The starting design is a 77-residue minibinder that pairs two of its strands with strands of its target, a bacterial endonuclease/exonuclease/phosphatase domain-containing protein, and lays a helix across the neighbouring surface. Every structure and binding outcome described here is computed rather than measured.

Target sequence: MTHAEKKPVIFCGDLNVAHEEIDLARPKGNRMNPGFSDEERASFSKLLGSGFTDTFRHFHPHEPGHYSWWSYRAGARANNVGWRIDYFGVSERFHSNLKSAHILPHVHGSDHCPVELNLA

Starting design: MPRSVRLILFPGAEPDEGSTLIEESDRHVRVVESDEDNPGIAVIIVDDDDDDEESEEEARRVWRMLLEIRRRRRRRR

Here is the predicted structure of the unmutated complex.
């Protein structure tokens, strides 16, 4: 299949699942809870395995503490007790077009913060 | 000058509110899958010239996988 026959496909948004333990502040206490069940995580892995890159994690493979959502309870946001549940995923064949990916935790107005993708 | 795409997704403030996609792009960007029943997710094609059926088929397949992920959650609230 040539490069010209397929365009980059991007999925985005609130998938309401933290993929791996690094994607939430309290993984052990949330095992099998909604958003971190084995079934939800496996479904997300299946999506990525179908040919997509989790772009934030591509650029930040080992960096804990990066979340896109916090409960309004008990000062969770102030203490960074959060979850990464908002994503940009890009077709793997476009790895060379990935430039950067970010989470913008300083932007308020929602219990989620924005996520960003740059392609070149 | 490099051709670039910058996408920022602002989640809605309410649970039933959709996300807002802000784009700053020298390339053609189109949302090809979204619906009111799933206001927080979408599928996008970049450099879409309206005749690439393979990318649209891939987008529909990915959309169904996204819906399955959201359905498996049952109730997060």
């Amino acid at each position: 299949m040539t490069h010209a026959e397929k365009k980059p496909v991007i999925f985005c948004g609130d998938l309401n699942v933290a993929h791996e333990e690094i994607d939430l502040a309290r993984p052990k206490g949330n095992r099998m809870n909604p958003g971190f069940s084995d079934e939800e995580r496996a479904s997300f892995s299946k999506l990525l395995g179908s040919g997509f890159t989790d772009t934030f994690r591509h650029f930040h493979p080992h960096e804990p503490g990066h979340y896109s959502w916090w409960s309004y309870r008990a000062g969770a946001r102030a203490n960074n007790v959060g979850w990464r549940i908002d994503y940009f995923g890009v077709s793997e064949r476009f790895h060379s077009n990935l430039k950067s990916a970010h989470i913008l935790p300083h932007v308020h107005g929602s219990d989620h913060c924005p996520v960003e993708l740059n392609l070149a | 000058m490099p051709r670039s795409v910058r996408l920022i997704l602002f989640p809605g403030a309410e649970p039933d509110e959709g996300s807002t996609l802000i784009e700053e792009s020298d390339r053609h960007v189109r949302v090809v899958e979204s619906d009111e029943d799933n206001p927080g997710i979408a599928v996008i094609i970049v450099d879409d010239d309206d005749d690439d059926e393979e990318s649209e088929e891939e987008a529909r397949r990915v959309w169904r996988m996204l819906l399955e992920i959201r359905r498996r959650r049952r109730r997060r609230r």

Target residues are always marked as such; all others are the binder's. V5, L7 and L9 form backbone hydrogen bonds with target L119, L117 and V115, while G40, A42, I44 and V46 pair with target D14, C12, I10 and P8. On the helix, V62, M65, L66 and I69 cover a hydrophobic patch including target F11, L15, F44 and L47. Each candidate modifies the parent sequence, the best design so far.

What does S4P+S55A+R72L do? S4 grazes the target's C-terminus, S55 bonds to the backbone of target K7, and helix residue R72 brushes target E39 and S43.

Result: The predicted effect is neutral, and the parent sequence stays. L72 meets target E40 while A55 loses the hydrogen bond, changes that may offset each other.

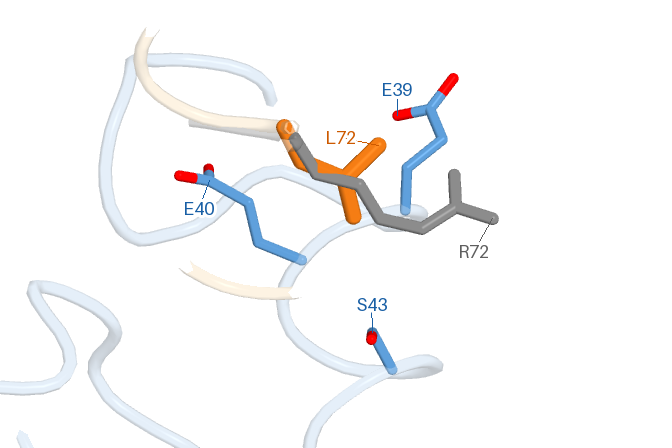
R72L beside target E39, E40 and S43, with the old side chain gray, the new one orange and target residues blue. Each close-up shows one of several predicted models, with close polar atoms joined by dashes; a bond that most other predictions lack is treated as absent in the text.

How does V46L+D47Q+D48L+R73L fare? V46 pairs with target P8, loop residues D47 and D48 adjoin target K7, and R73 has no stable partner.

Result: This candidate is a poorer predicted binder and is dropped. L48 and L73 reach target K6 and N16, respectively, but positions 46 and 47 lose backbone hydrogen bonds, suggesting that the strand pairing frays.

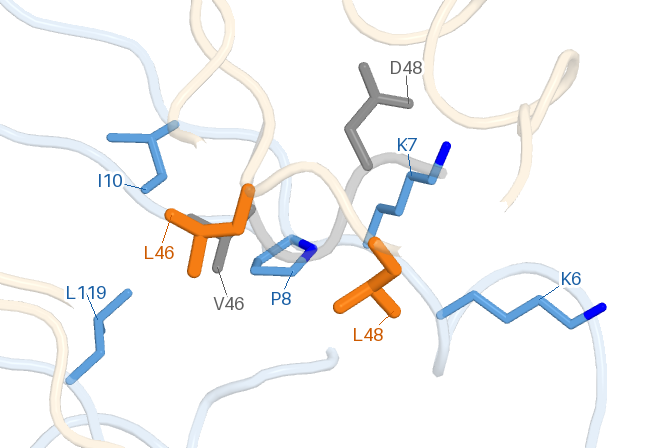
V46L+D48L near target K6, K7, P8 and I10.

What follows from I41K+D52Y+S55R+R73K? I41 rests against target G13 and D14, while D52 and S55 bond to the backbone of target K7.

Result: The modelled interface deteriorates, so nothing is kept. Both bonds disappear, K41 turns to target L15, and R55 sits beside target K7, where like charges probably repel.

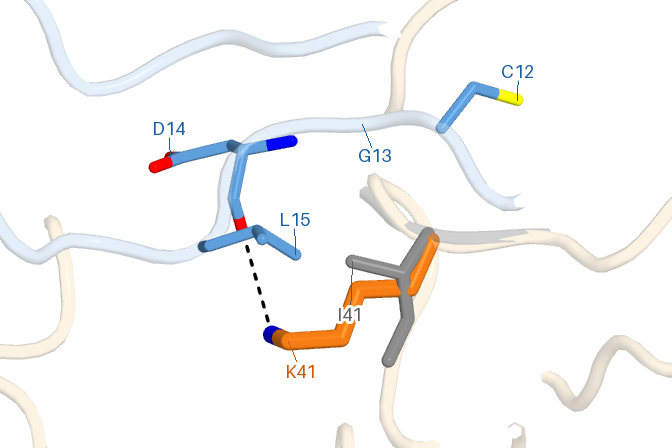
I41K with target C12, G13, D14 and L15.

Does L9I+V43T+E58A matter? L9 contacts target C12, G13, F88 and V115, V43 skims target F11, and E58 forms a salt bridge with target R93.

Result: Predicted binding is about the same, and the parent sequence stands. I9 keeps most contacts, and T43 settles against target F11. New salt bridges from D48 and D50 to target K7 may compensate for the one lost.

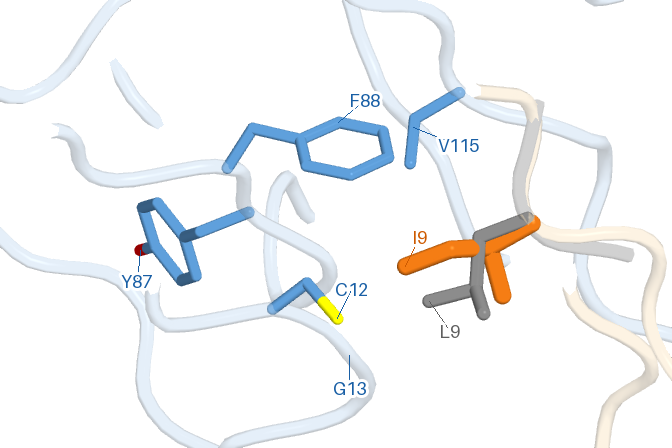
L9I among target C12, G13, F88 and V115.

What happens with D47Y+E58N+V62I+I69S? D47 bonds to target K7, E58 and V62 touch target F52, and I69 covers target S43, F44 and L47.

Result: The predicted effect is strongly negative, and the candidate is discarded. Small, polar S69 leaves its hydrophobic patch largely uncovered, a plausible cause, though the bond to target K7 and the salt bridge to target R93 also go.

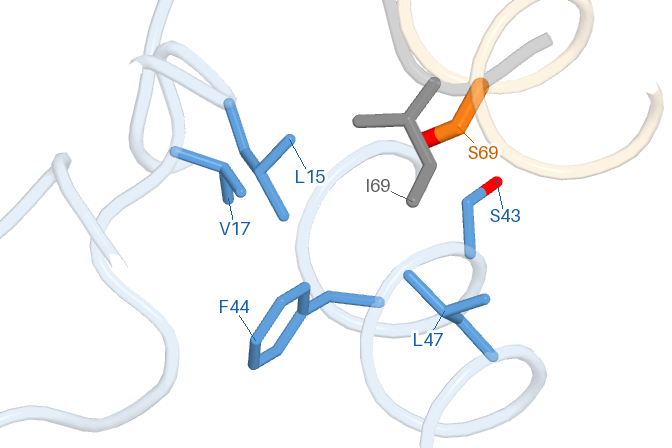
I69S facing target S43, F44 and L47.

How about A42Q+S55A+R73H? A42 pairs with target C12, S55 bonds to target K7, and R73 is unengaged.

Result: The modelled interface holds level, leaving the parent sequence in place. Q42 preserves the pairing, and H73 hydrogen-bonds to target N16 and E40, gains perhaps balanced by the bond lost at position 55.

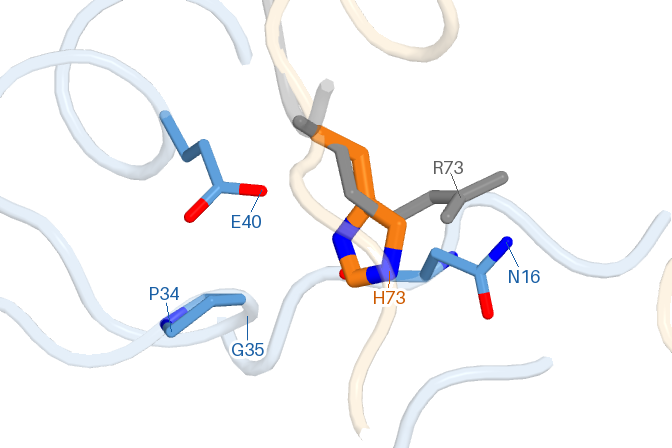
R73H near target N16, P34, G35 and E40.

What does L7H+L9Q+D47E+L66D change? L7 and L9 lie against target F88, D47 bonds to target K7, and L66 covers target F11 and L15.

Result: This is a much poorer predicted binder and is set aside. It cannot be reliably placed on the target, so its contacts are unknown. Putting polar or charged groups at three hydrophobic sites probably makes burial too costly.

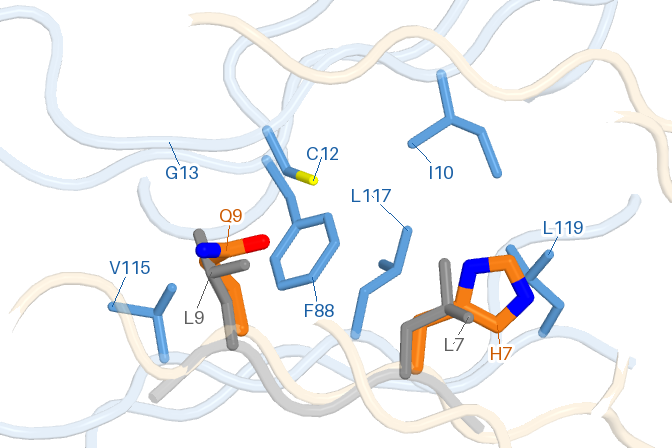
The L7H+L9Q sites with target I10, C12, F88, V115 and L117.

Where does L7R+I8L+I44V+S55E lead? L7 pairs with target L117, I8 touches target E116, I44 contacts target C12, and S55 bonds to target K7.

Result: The predicted effect is negative, and the parent sequence remains. E55 gains a salt bridge to target K7, but the first strand slips by one residue, with L8 taking over from L7. The shift may keep charged R7 out of a hydrophobic site, placing it by target E116.

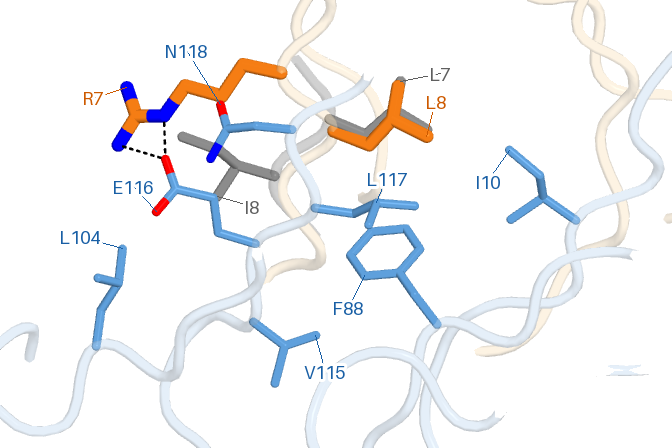
L7R+I8L beside target F88, E116 and L117.

What comes of L9R+A13P+R27M+R75Y? L9 contacts target C12 and F88, A13 and R27 graze target S110 and A120, respectively, and R75 has no stable partner.

Result: Predicted binding hardly moves, and nothing carries forward. R9 retains the backbone pairing and contact with target F88, perhaps through its long aliphatic stem. M27 adds contacts with target F94, L119 and A120 that could mask a cost.

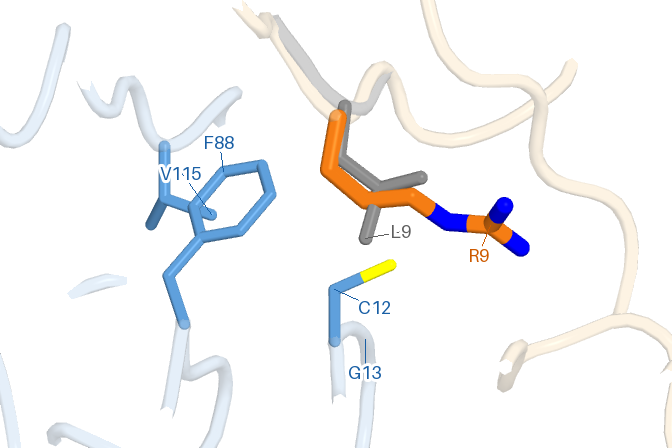
L9R among target C12, G13, F88 and V115.

Does R3N+A42K+I69M alter the picture? R3 brushes the target's C-terminus, A42 pairs with target C12, and I69 covers target F44 and L47.

Result: The candidate is a comparable predicted binder and is not adopted. K42 keeps the pairing, while M69 covers the same patch plus target L15, suggesting that another sizeable hydrophobic side chain serves here.

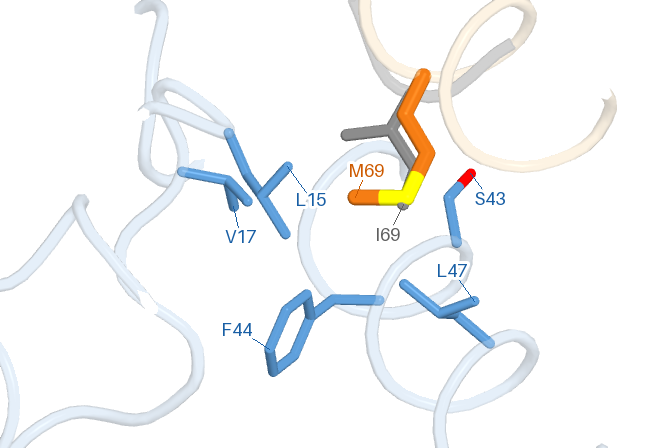
I69M facing target L15, S43, F44 and L47.

How does A42L+L66M+R70L+R73Y compare? A42 pairs with target C12, L66 and R70 touch target L15, R70 also bonds to target D14, and R73 is unengaged.

Result: The modelled interface improves, and this becomes the parent sequence. L42 adds side-chain contact with target C12, M66 and L70 stay against target L15, and Y73 spreads over target N16, P34, G35 and E40. Broader packing probably outweighs the bond lost at position 70, though no substitution is tested alone.

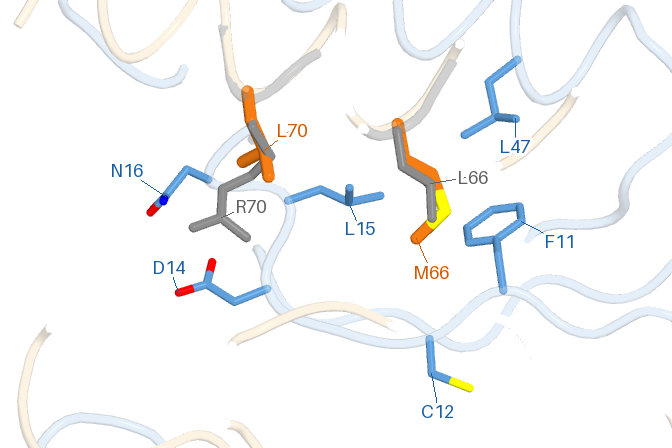
L66M+R70L near target F11, D14 and L15.

What is the effect of F10W+R27N+D47T+A59M? F10 touches target P114 and D47 target K7, while R27 and A59 make only glancing contacts.

Result: The modelled interface deteriorates sharply, and the candidate is dropped. W10 gains contacts along the target loop from V107 to P114, but S55 and E58 lose their polar links. Bulkier M59 may disturb that end of the helix.

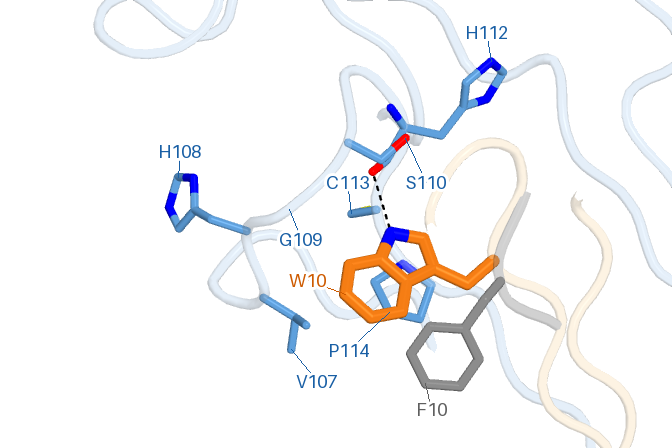
F10W beside target V107, S110, H112 and P114.

What about R3E+P11S+I45V? R3 skims the target's C-terminus, loop residue P11 meets target D86 and H112, and I45 touches target K7.

Result: With a neutral predicted effect, the parent sequence stays. S11 hydrogen-bonds to target D86 and S110, and V45 keeps its contact. The new bonds may merely repay the loss of proline's rigidity.

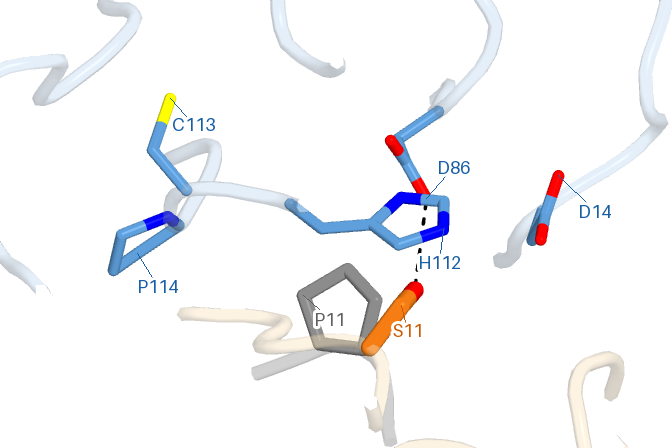
P11S near target D86, H112 and P114.

How does L7Y+L42W+D52L+Y73N turn out? L7 touches target F88, L42 meets target C12, D52 grazes target K7, and Y73 spans target N16, P34, G35 and E40.

Result: It is a poorer predicted binder and is not kept. Y7 and W42 preserve strand pairing. N73 hydrogen-bonds to target N16 and E40 but leaves target P34 and G35, suggesting that the ring's coverage matters.

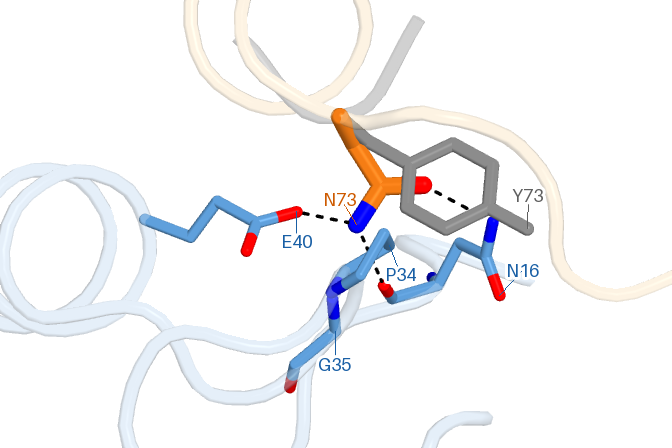
Y73N with target N16, P34, G35 and E40.

What does P11H+E54I+R77I bring? P11 contacts target D86 and H112, E54 now lacks a stable partner, and R77 brushes target P34.

Result: The predicted effect is strongly negative, so the parent sequence stands. H11 bonds to target D86, and I77 reaches target W69, W83 and I85. Meanwhile I45, V46 and D47 lose contacts with target K7 and P8, which may contribute but does not clearly explain so large a drop.

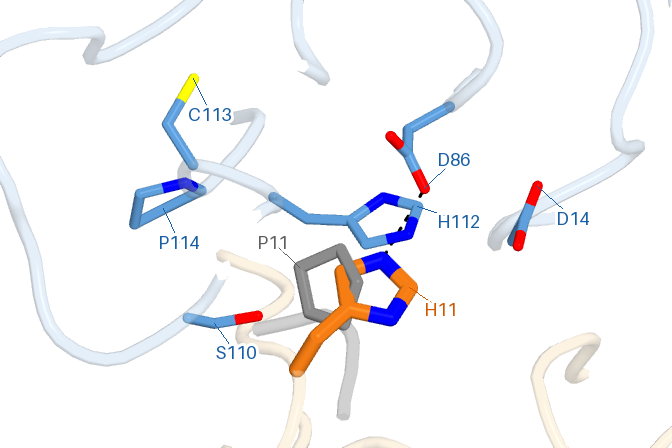
P11H beside target D14, D86 and H112.

What happens with S4P+S19P+R72L? S4 grazes the target's C-terminus, loop residue S19 has no stable partner, and R72 touches target E39 and bonds to target S43.

Result: This candidate is a better predicted binder and becomes the parent sequence. L72 lies against target E39 and E40, while neither proline adds contacts. The prolines may stiffen their loops, but S4P and R72L appeared earlier in a neutral candidate, and the contacts do not explain the gain.

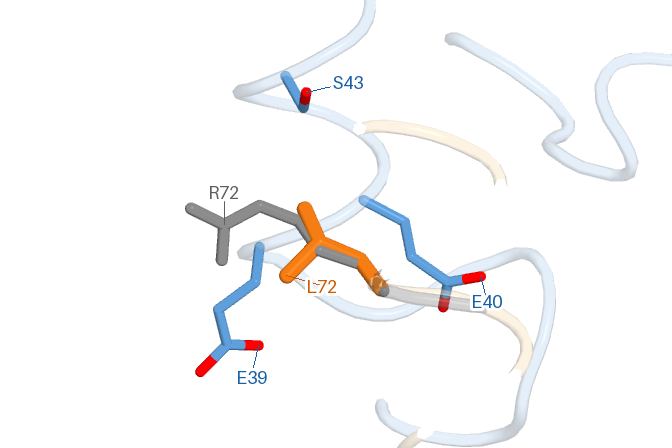
R72L near target E39, E40 and S43.

How does L9K+P11F+E54G+R76K fare? L9 contacts target C12 and F88, P11 nestles against the target loop around H112, and E54 and R76 form salt bridges with target K6 and E39, respectively.

Result: The modelled interface deteriorates, and the candidate is dropped. K9 keeps its pairing, but G54 loses the salt bridge, K76 gives up a bond to target M32, and G12, beside F11, loses its bond to target S110. These losses probably add up.

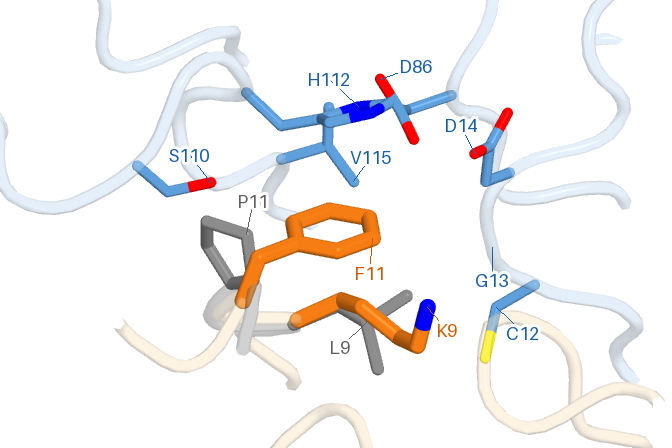
L9K+P11F among target C12, D14, D86, S110 and H112.

The best design overall carries S4P+S19P+A42L+L66M+R70L+R72L+R73Y. It is a better predicted binder than the start, with a confidently modelled interface.

Final design: MPRPVRLILFPGAEPDEGPTLIEESDRHVRVVESDEDNPGILVIIVDDDDDDEESEEEARRVWRMMLEILRLYRRRR

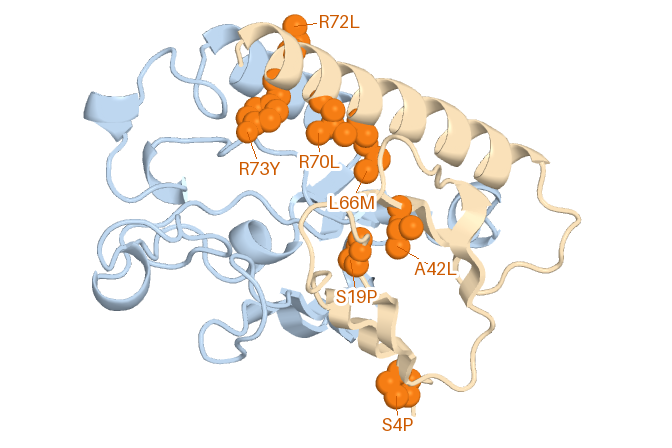
The final complex, with the target pale blue, the binder pale orange and side chains that differ from the start as orange spheres.

The predictions favor a binder that preserves both backbone pairings, through positions 5, 7 and 9 and positions 40, 42, 44 and 46. They favor leucine at 7 and 9 beside target F88, although position 9 accepts isoleucine or arginine in some combinations, and position 42 tolerates varied side chains. On the helix, they favor hydrophobic residues at 62, 65, 66, 69 and 70, with tyrosine at 73 reaching target P34 and G35. Polar or acidic partners suit target K6, K7 and R93.

Because the substitutions come in groups, the warnings are inferences: avoid polar or charged residues at 7, 66 and 69, positive charge beside target K7, and aromatic bulk at 11. Extra contacts alone do not ensure better predicted binding, particularly when strand pairing or helix anchoring is disturbed.